The target was a bacterial DUF1330 domain-containing protein.

Target sequence: MAHIDPEREAWEAFKSLPRDQPIHMLNLIRLKPKAEYPEGHPDHGKDLTGLDAYRAYGRTTAPIFKRLGGRQVWAGKPQVMVTGPQSEAWDLAFIAEYPNADAFIAMVRDPEYRELVQHRTAGVADSRLLRLSPLEPGEGFGE

Starting nanobody, numbered sequentially: QVQLQESGGGLVQPGGSLRLSCAASGTDSSIGIMGWYRQAPGKERELVASITSYGDTYYAESVEGRFTISRDNVKNTLYLQMNSLKPEDTAMYYCRDHFDDSWGQGTQVTVSS

The two are predicted to dock like this:
């Protein structure tokens, strides 16, 4: 089953956690081989891949993201699942930092963002979005 | 930066087959979403087929059922098996690595009797 958008119960859990602390949002993205825009969208029918659509999402939402204090703090190019189901596949991996959970909530509720998120919907086949509390590097679980 | 080298093009009669290859090389290269594009004389470059790193595929309607895209992630190589070739398939074929936005130099496919 594909996971594109926040699920109702998970979204309520997200909102119930502390809202005045920095958060990291870990993203794993599986892209469609061809972007799927609905009829009526300007990009419907264009020769765009899922990555082309995801880049449009990133480019067009960047001003909103930055205005709310967001920044990308880590990125990786997925290569191979060393442990896990081989059917689980990821094309992009990154962590976005927000100054607090309210900043993330404000972004996803922004009317302009809600229009632009159609690019993400067009390009994403599956995803994971995990809220993390930032830790200092080197504070491992064995120390 | 990924470097792409296409091969396998040539002259073939209608109904024939060709297999295109695209070898990817470069420091820390890994094949993300890859695609085959083609450009016929006087026409816009068009997406023919694409494939994700785990094998999800797309085909243009004009080639569906005749072409098969595949990839070997160990060899960092993309393939396009072209069967039942038609004169309208005549074009320069390009390999693209969408992650690095890299293009190969192209390989000519000519279908004529």
């Amino acid at each position: 089953m594909a996971h594109i958008d926040p699920e109702r119960e998970a979204w309520e859990a997200f909102k119930s956690l502390p809202r005045d602390q920095p958060i990291h949002m870990l993203n794993l993205i599986r892209l469609k081989p061809k972007a799927e825009y609905p009829e009526g969208h300007p990009d419907h029918g264009k020769d765009l891949t899922g990555l082309d659509a995801y880049r449009a999402y990133g480019r067009t939402t960047a001003p909103i993201f930055k205005r709310l204090g967001g920044r990308q703090v880590w990125a990786g190019k997925p290569q191979v699942m060393v442990t896990g189901p081989q059917s689980e596949a990821w094309d992009l991996a990154f962590i976005a930092e927000y100054p607090n959970a309210d900043a993330f909530i404000a972004m996803v509720r922004d009317p302009e963002y809600r229009e632009l998120v159609q690019h993400r919907t067009a390009g994403v086949a599956d995803s994971r979005l995990l809220r993390l509390s930032p830790l200092e590097p080197g504070e491992g679980f064995g120390e | 930066q990924v470097q792409l080298q296409e091969s396998g093009g040539g002259l073939v009669q209608p109904g024939g087959s060709l297999r295109l290859s695209c070898a990817a090389s470069g420091t820390d290269s890994s094949i993300g979403i890859m695609g085959w594009y083609r450009q016929a004389p006087g026409k816009e470059r068009e997406l023919v087929a694409s494939i994700t790193s785990y094998g999800d595929t797309y085909y243009a309607e004009s080639v569906e059922g005749r072409f098969t895209i595949s990839r070997d992630n160990v060899k960092n190589t993309l393939y396009l098996q072209m069967n039942s070739l038609k004169p309208e398939d005549t074009a320069m074929y390009y390999c693209r690595d969408h992650f690095d936005d890299s293009w190969g130099q192209g390989t000519q496919v000519t279908v004529s009797s």

All structures, and all gains or losses in binding, were computed rather than measured.

## Mutant 1

Changing binder Ser30 to Ile, His98 to Tyr and Asp100 to Ser decreased predicted affinity relative to the starting design, the first template. Ser30 had made a backbone hydrogen bond, and Asp100 a salt bridge, to target Lys77, while His98 had hydrogen-bonded to target Thr49. No reliable pose emerged, although serine could not have preserved the salt bridge.

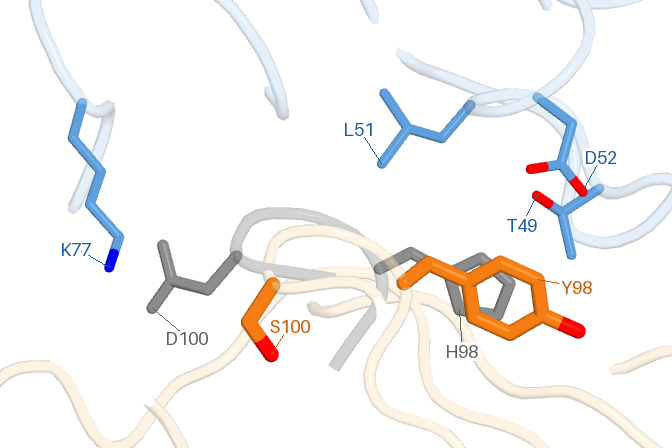
His98 to Tyr and Asp100 to Ser, with old side chains gray, new ones orange, and target Thr49, Leu51, Asp52 and Lys77 blue. Dashes in these pictures mark polar contacts in a single prediction; only those that persist from model to model count as bonds in the text.

## Mutant 2

With Ser30 to Asp and Asp56 to Glu, the modelled interaction lost strength against the template. Asp56, in CDR2, had paired with target Arg30 and rested on Pro33. Glutamate retained the charge at greater length, but the complex could not be placed confidently, leaving the cause open.

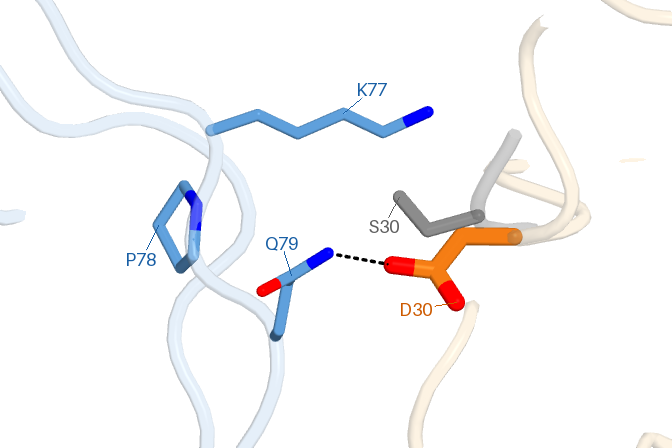
Ser30 to Asp beside target Lys77, Pro78 and Gln79.

## Mutant 3

Ser30 to Ile with Asp56 to Tyr appeared to compromise predicted binding. Both introduced bulkier, less polar side chains, and tyrosine lacked the charge that had engaged target Arg30. No dependable structure was obtained.

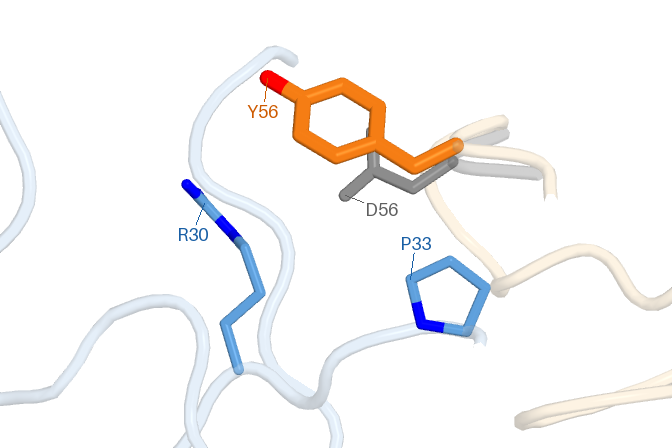
Asp56 to Tyr near target Arg30 and Pro33.

## Mutant 4

Asp28 to Arg, Tyr54 to Arg and Phe99 to Met yielded a binder expected to be looser. Asp28 had grazed target Gln79, Tyr54 had lain against Ala89, and Phe99 against Lys77 and Leu92. The pose was unresolved, but added positive charge may have been unwelcome near target Arg30 and Lys77.

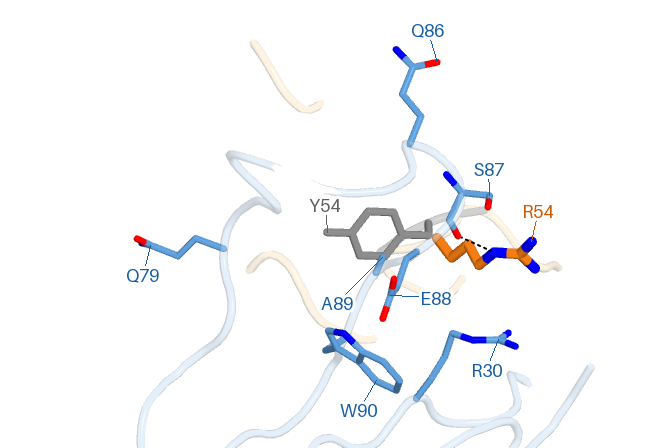
Tyr54 to Arg with target Arg30, Gln86, Ser87 and Ala89.

## Mutant 5

The mutant combining His98 to Gln and Phe99 to Tyr was predicted to bind far more tightly, and became the template. In CDR3, Gln98 kept the hydrogen bond to target Thr49 but lost packing on Leu51. Tyr99 covered target Lys77 and Leu92 as phenylalanine had, and both residues retained backbone hydrogen bonds to Arg55. These similar contacts did not explain the gain.

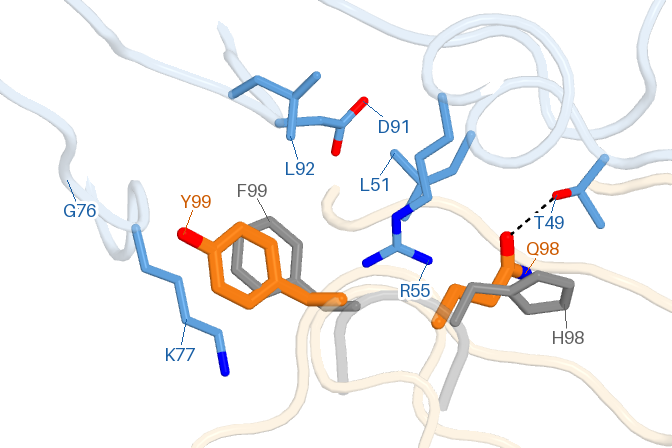
His98 to Gln and Phe99 to Tyr among target Thr49, Leu51, Arg55, Lys77 and Leu92.

## Mutant 6

With Thr52 to Ile, Arg96 to His and Tyr99 to Gln, computed recognition of the target was much poorer, and no credible pose remained. Thr52 had touched target Pro33, and Arg96 had formed a salt bridge with target Asp52. Shorter, mostly neutral histidine probably could not replace that bridge, and glutamine offered no ring to target Leu92.

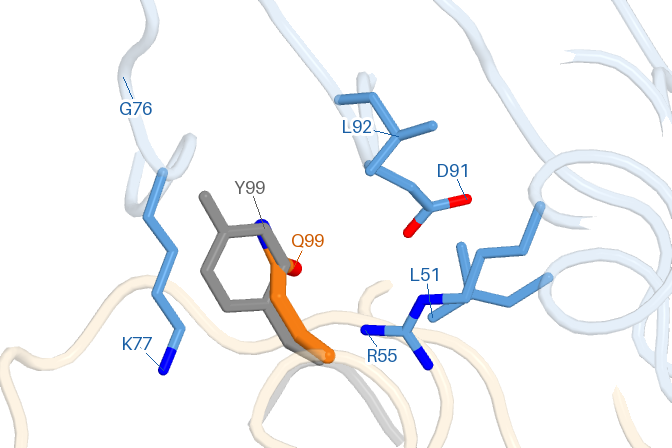
Tyr99 to Gln, overlaid on the template's pose, near target Arg55, Lys77 and Leu92.

## Mutant 7

Ile33 to Phe, in CDR1, increased predicted affinity and was carried forward. In the template, isoleucine had packed only against target Leu31, whereas the ring also reached Lys32, Pro33 and Thr49. Binder Gln98 gained contact with target Leu51 as well. The broad, flat side chain apparently filled this partly nonpolar patch better.

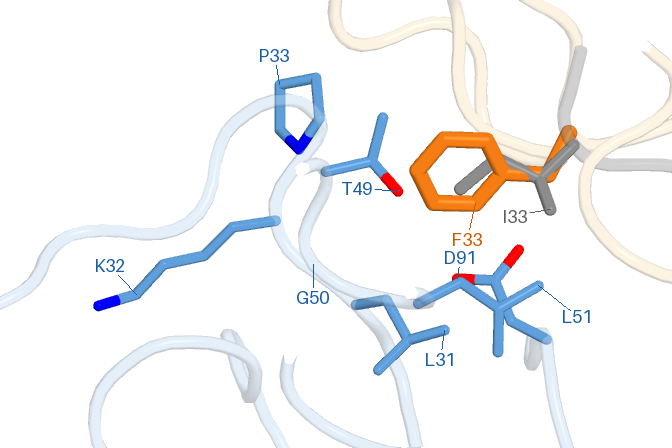
Ile33 to Phe against target Leu31, Lys32, Pro33 and Thr49.

## Mutant 8

After Phe33 to Trp and Gln98 to Asn, the predicted interaction weakened sharply, with no trustworthy pose. Both template residues had contacted target Thr49. The indole may have been too large, or the shortened amide unable to reach its hydrogen-bond partner.

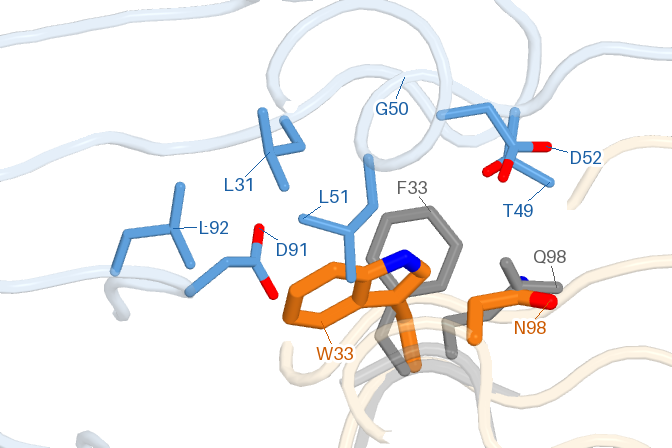
Phe33 to Trp and Gln98 to Asn, superimposed on the template's pose, near target Leu31, Thr49 and Leu51.

## Mutant 9

Tyr54 to Asp with Tyr58 to Phe appeared to compromise modelled binding severely. Tyr54 had packed on target Arg30 and Ala89 and hydrogen-bonded to the Leu31 backbone, while Tyr58 had covered target Pro33 and Lys34. Both hydroxyls were removed, but without a settled pose neither mutation could be singled out.

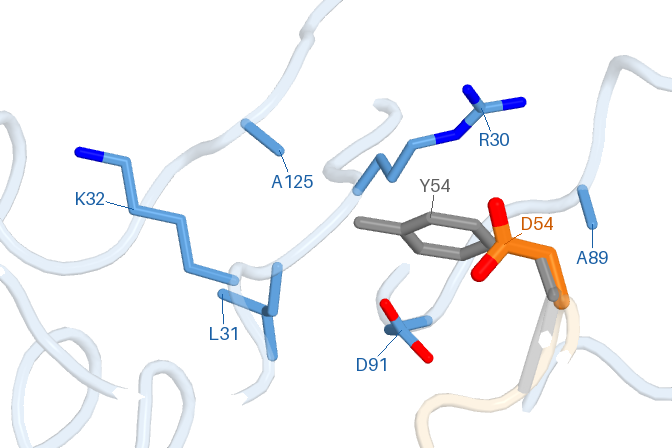
Tyr54 to Asp, placed on the template's pose, near target Arg30, Leu31 and Ala89.

## Mutant 10

Ser53 to Ala, Tyr54 to Asp and Asp56 to Gly yielded a tighter predicted binder, the next template. Ala53 gave up the side-chain hydrogen bond to target Asp91, kept the backbone one, and packed on Ala89 and Asp91. Asp54 lay against target Arg30 and Ser87, so aspartate was acceptable there in this setting. Gly56 only brushed target Pro33.

Elsewhere, binder Asp28 gained a hydrogen bond to target Gln79, Asp97 formed a salt bridge with Lys77, and Ser30 traded its bond to Lys77 for packing on Gln79.

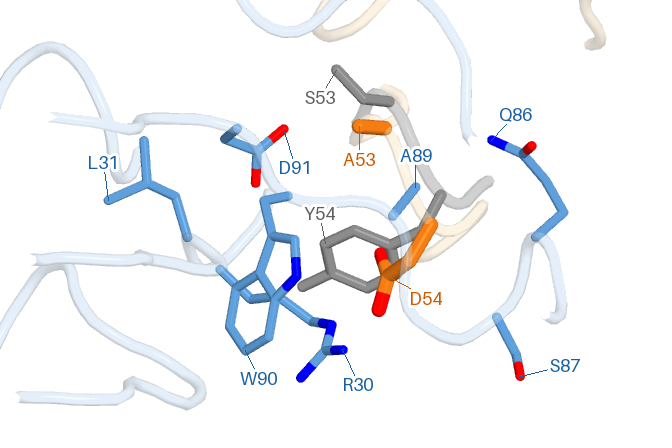
Ser53 to Ala and Tyr54 to Asp beside target Arg30, Ser87, Ala89 and Asp91.

## Mutant 11

The mutant carrying Ser30 to Leu, Gly56 to Gln and Thr57 to Ser was expected to bind much less tightly. Ser30 had rested on target Gln79, and the other two had scarcely met Pro33. No firm pose was found, though added bulk at binder position 30 or 56 may have been hard to accommodate.

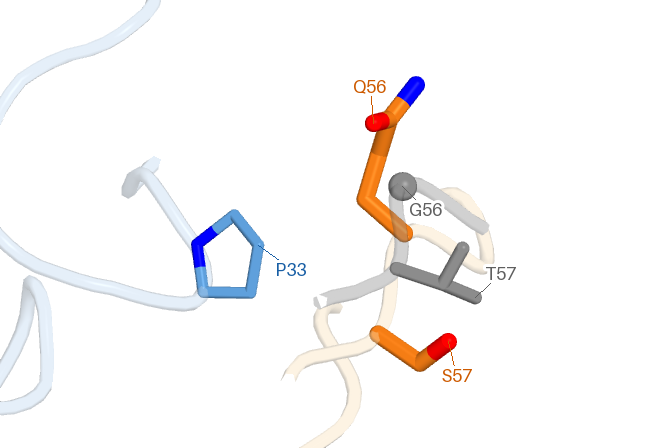
Gly56 to Gln and Thr57 to Ser near target Pro33.

## Mutant 12

With Phe33 to Leu and Tyr58 to Arg, predicted recognition was far poorer and the pose uncertain. Phe33 had spanned target Leu31, Pro33, Thr49 and Leu51, and leucine probably covered less. Arginine replaced the ring on target Pro33 and Lys34 with a charge that the lysine might have repelled.

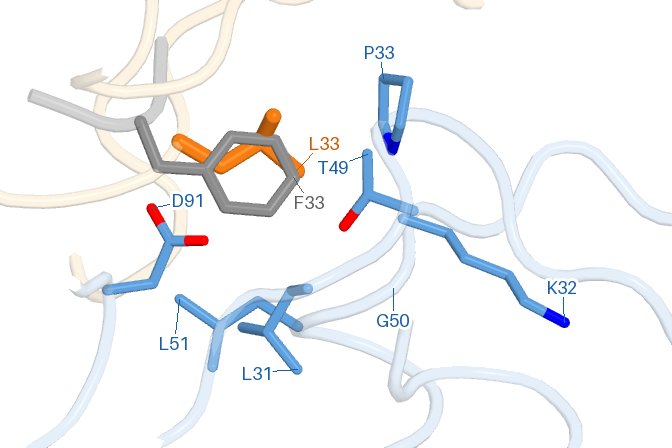
Phe33 to Leu, laid over the template's pose, with target Leu31, Pro33, Thr49 and Leu51.

## Mutant 13

Restoring three original residues, through Ala53 to Ser, Asp54 to Tyr and Gln98 to His, greatly decreased computed affinity. Ser53 and Tyr54 recovered their hydrogen bonds to target Asp91 and the Leu31 backbone, and His98 matched the contacts of glutamine. Binder Ser30 regained its bond to target Lys77, but Asp100 lost its salt bridge there. The added hydrogen bonds evidently did not make a better interface.

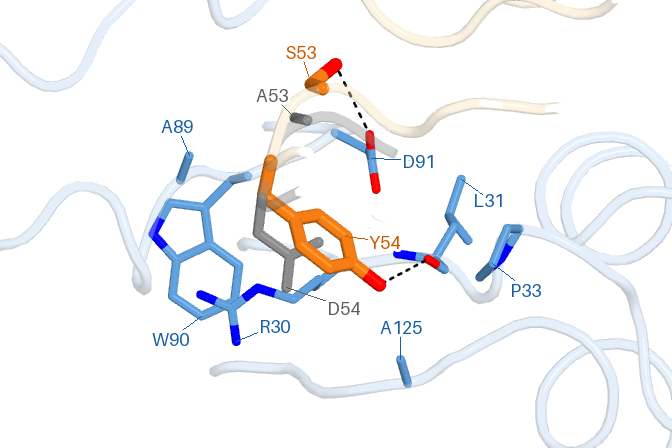
Ala53 to Ser and Asp54 to Tyr with target Arg30, Leu31, Ala89 and Asp91.

## Mutant 14

With Ala53 to Ser alone, the modelled interaction lost much of its strength, and no convincing pose formed. The methyl group had nestled against target Ala89 and Asp91. Serine had been accommodated alongside binder Tyr54, so its hydroxyl may have been especially ill suited to the remodelled loop containing Asp54 and Gly56.

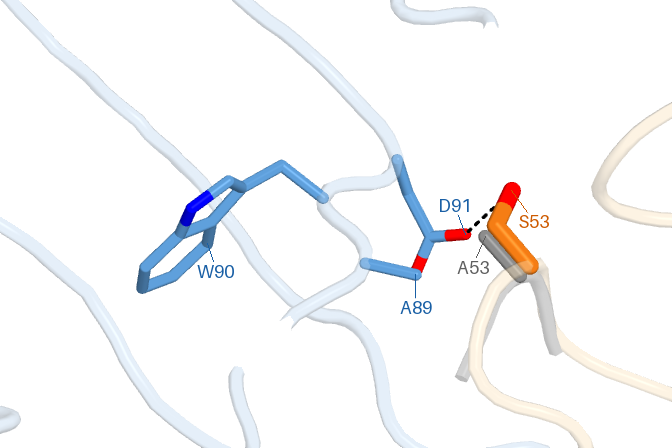
Ala53 to Ser beside target Ala89, Trp90 and Asp91.

## Mutant 15

Tyr99 to Asp appeared to reduce predicted binding. Aspartate kept the backbone bond to target Arg55 and contact with Lys77, but no longer reached Leu92. Binder Asp100 lost its salt bridge to target Lys77, although Ser30 gained a backbone bond to that lysine and Asp54 a bridge to target Arg30. This site seemed to prefer a ring to another negative charge.

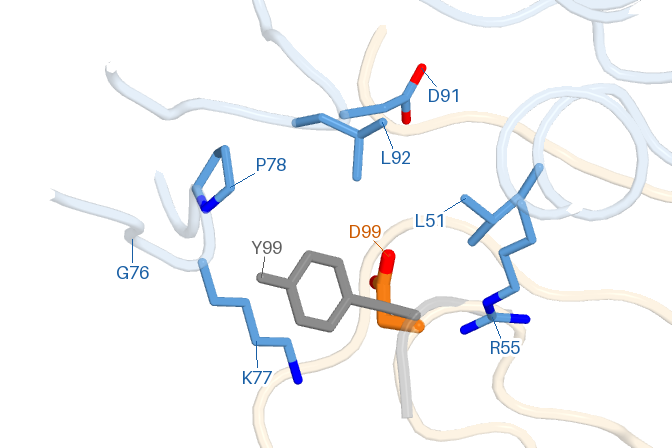
Tyr99 to Asp among target Arg55, Lys77 and Leu92.

## Mutant 16

Phe33 to Val, Ser50 to Leu and Gln98 to Ile yielded a far looser predicted binder that could not be positioned reliably. Valine offered less surface than the ring. The other aliphatic side chains could not reproduce the hydrogen bonds from Ser50 to the target Pro33 backbone and from Gln98 to target Thr49.

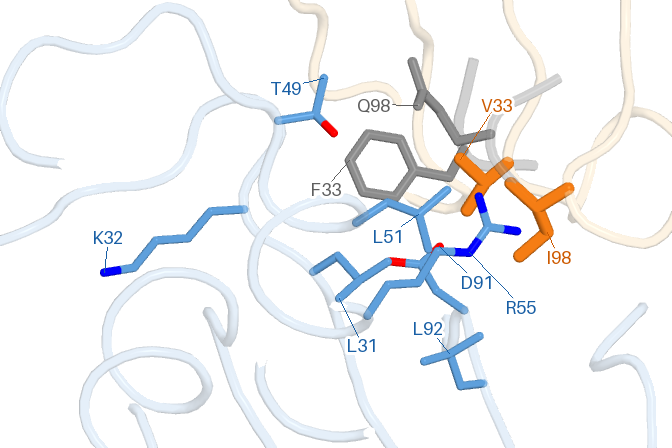
Phe33 to Val and Gln98 to Ile near target Leu31, Thr49 and Leu51.

## What the predictions favored

Mutant 10 ranked best overall, with a confidently modelled interface and predicted binding far above that of the starting design. It carried Phe33, Ala53, Asp54, Gly56, Gln98 and Tyr99.

Final sequence: QVQLQESGGGLVQPGGSLRLSCAASGTDSSIGFMGWYRQAPGKERELVASITADGGTYYAESVEGRFTISRDNVKNTLYLQMNSLKPEDTAMYYCRDQYDDSWGQGTQVTVSS

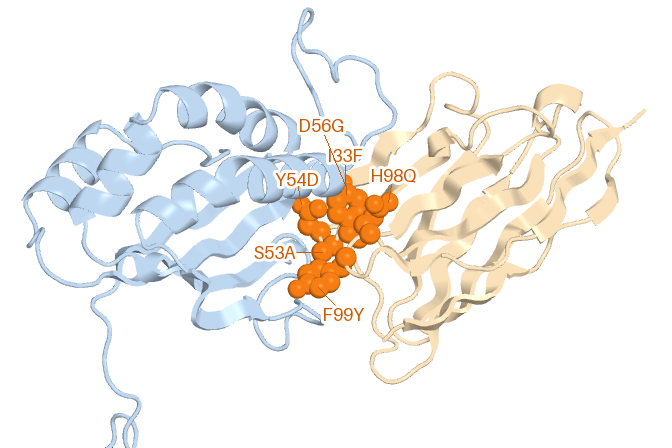
The final complex, with the target pale blue, the binder pale orange and side chains differing from the start as orange spheres.

Single mutations gave the clearest guidance. The predictions favored phenylalanine at binder position 33 over target Leu31, Pro33, Thr49 and Leu51, alanine at 53 against Ala89 and Asp91, and an aromatic ring at 99 against Lys77 and Leu92. Gln98, bonded to target Thr49, and Asp54 and Gly56 were supported only in combination.

Around these, the favored model used binder Asp28, Asp97 and Asp100 to pair with target Lys77, and Arg96 to pair with Asp52. Binder Ser50, Thr52 and Tyr58 met target Pro33, while framework Leu47 held Lys34, Asp47 and Thr49.

The predictions argued against serine at binder position 53 in the final loop and aspartate at 99. Less certainly, because other mutations accompanied them, they disfavored larger residues at 30, aliphatic residues or tryptophan at 33, arginine near the target's basic side chains, and loss of the polar groups at 50, 96 and 98.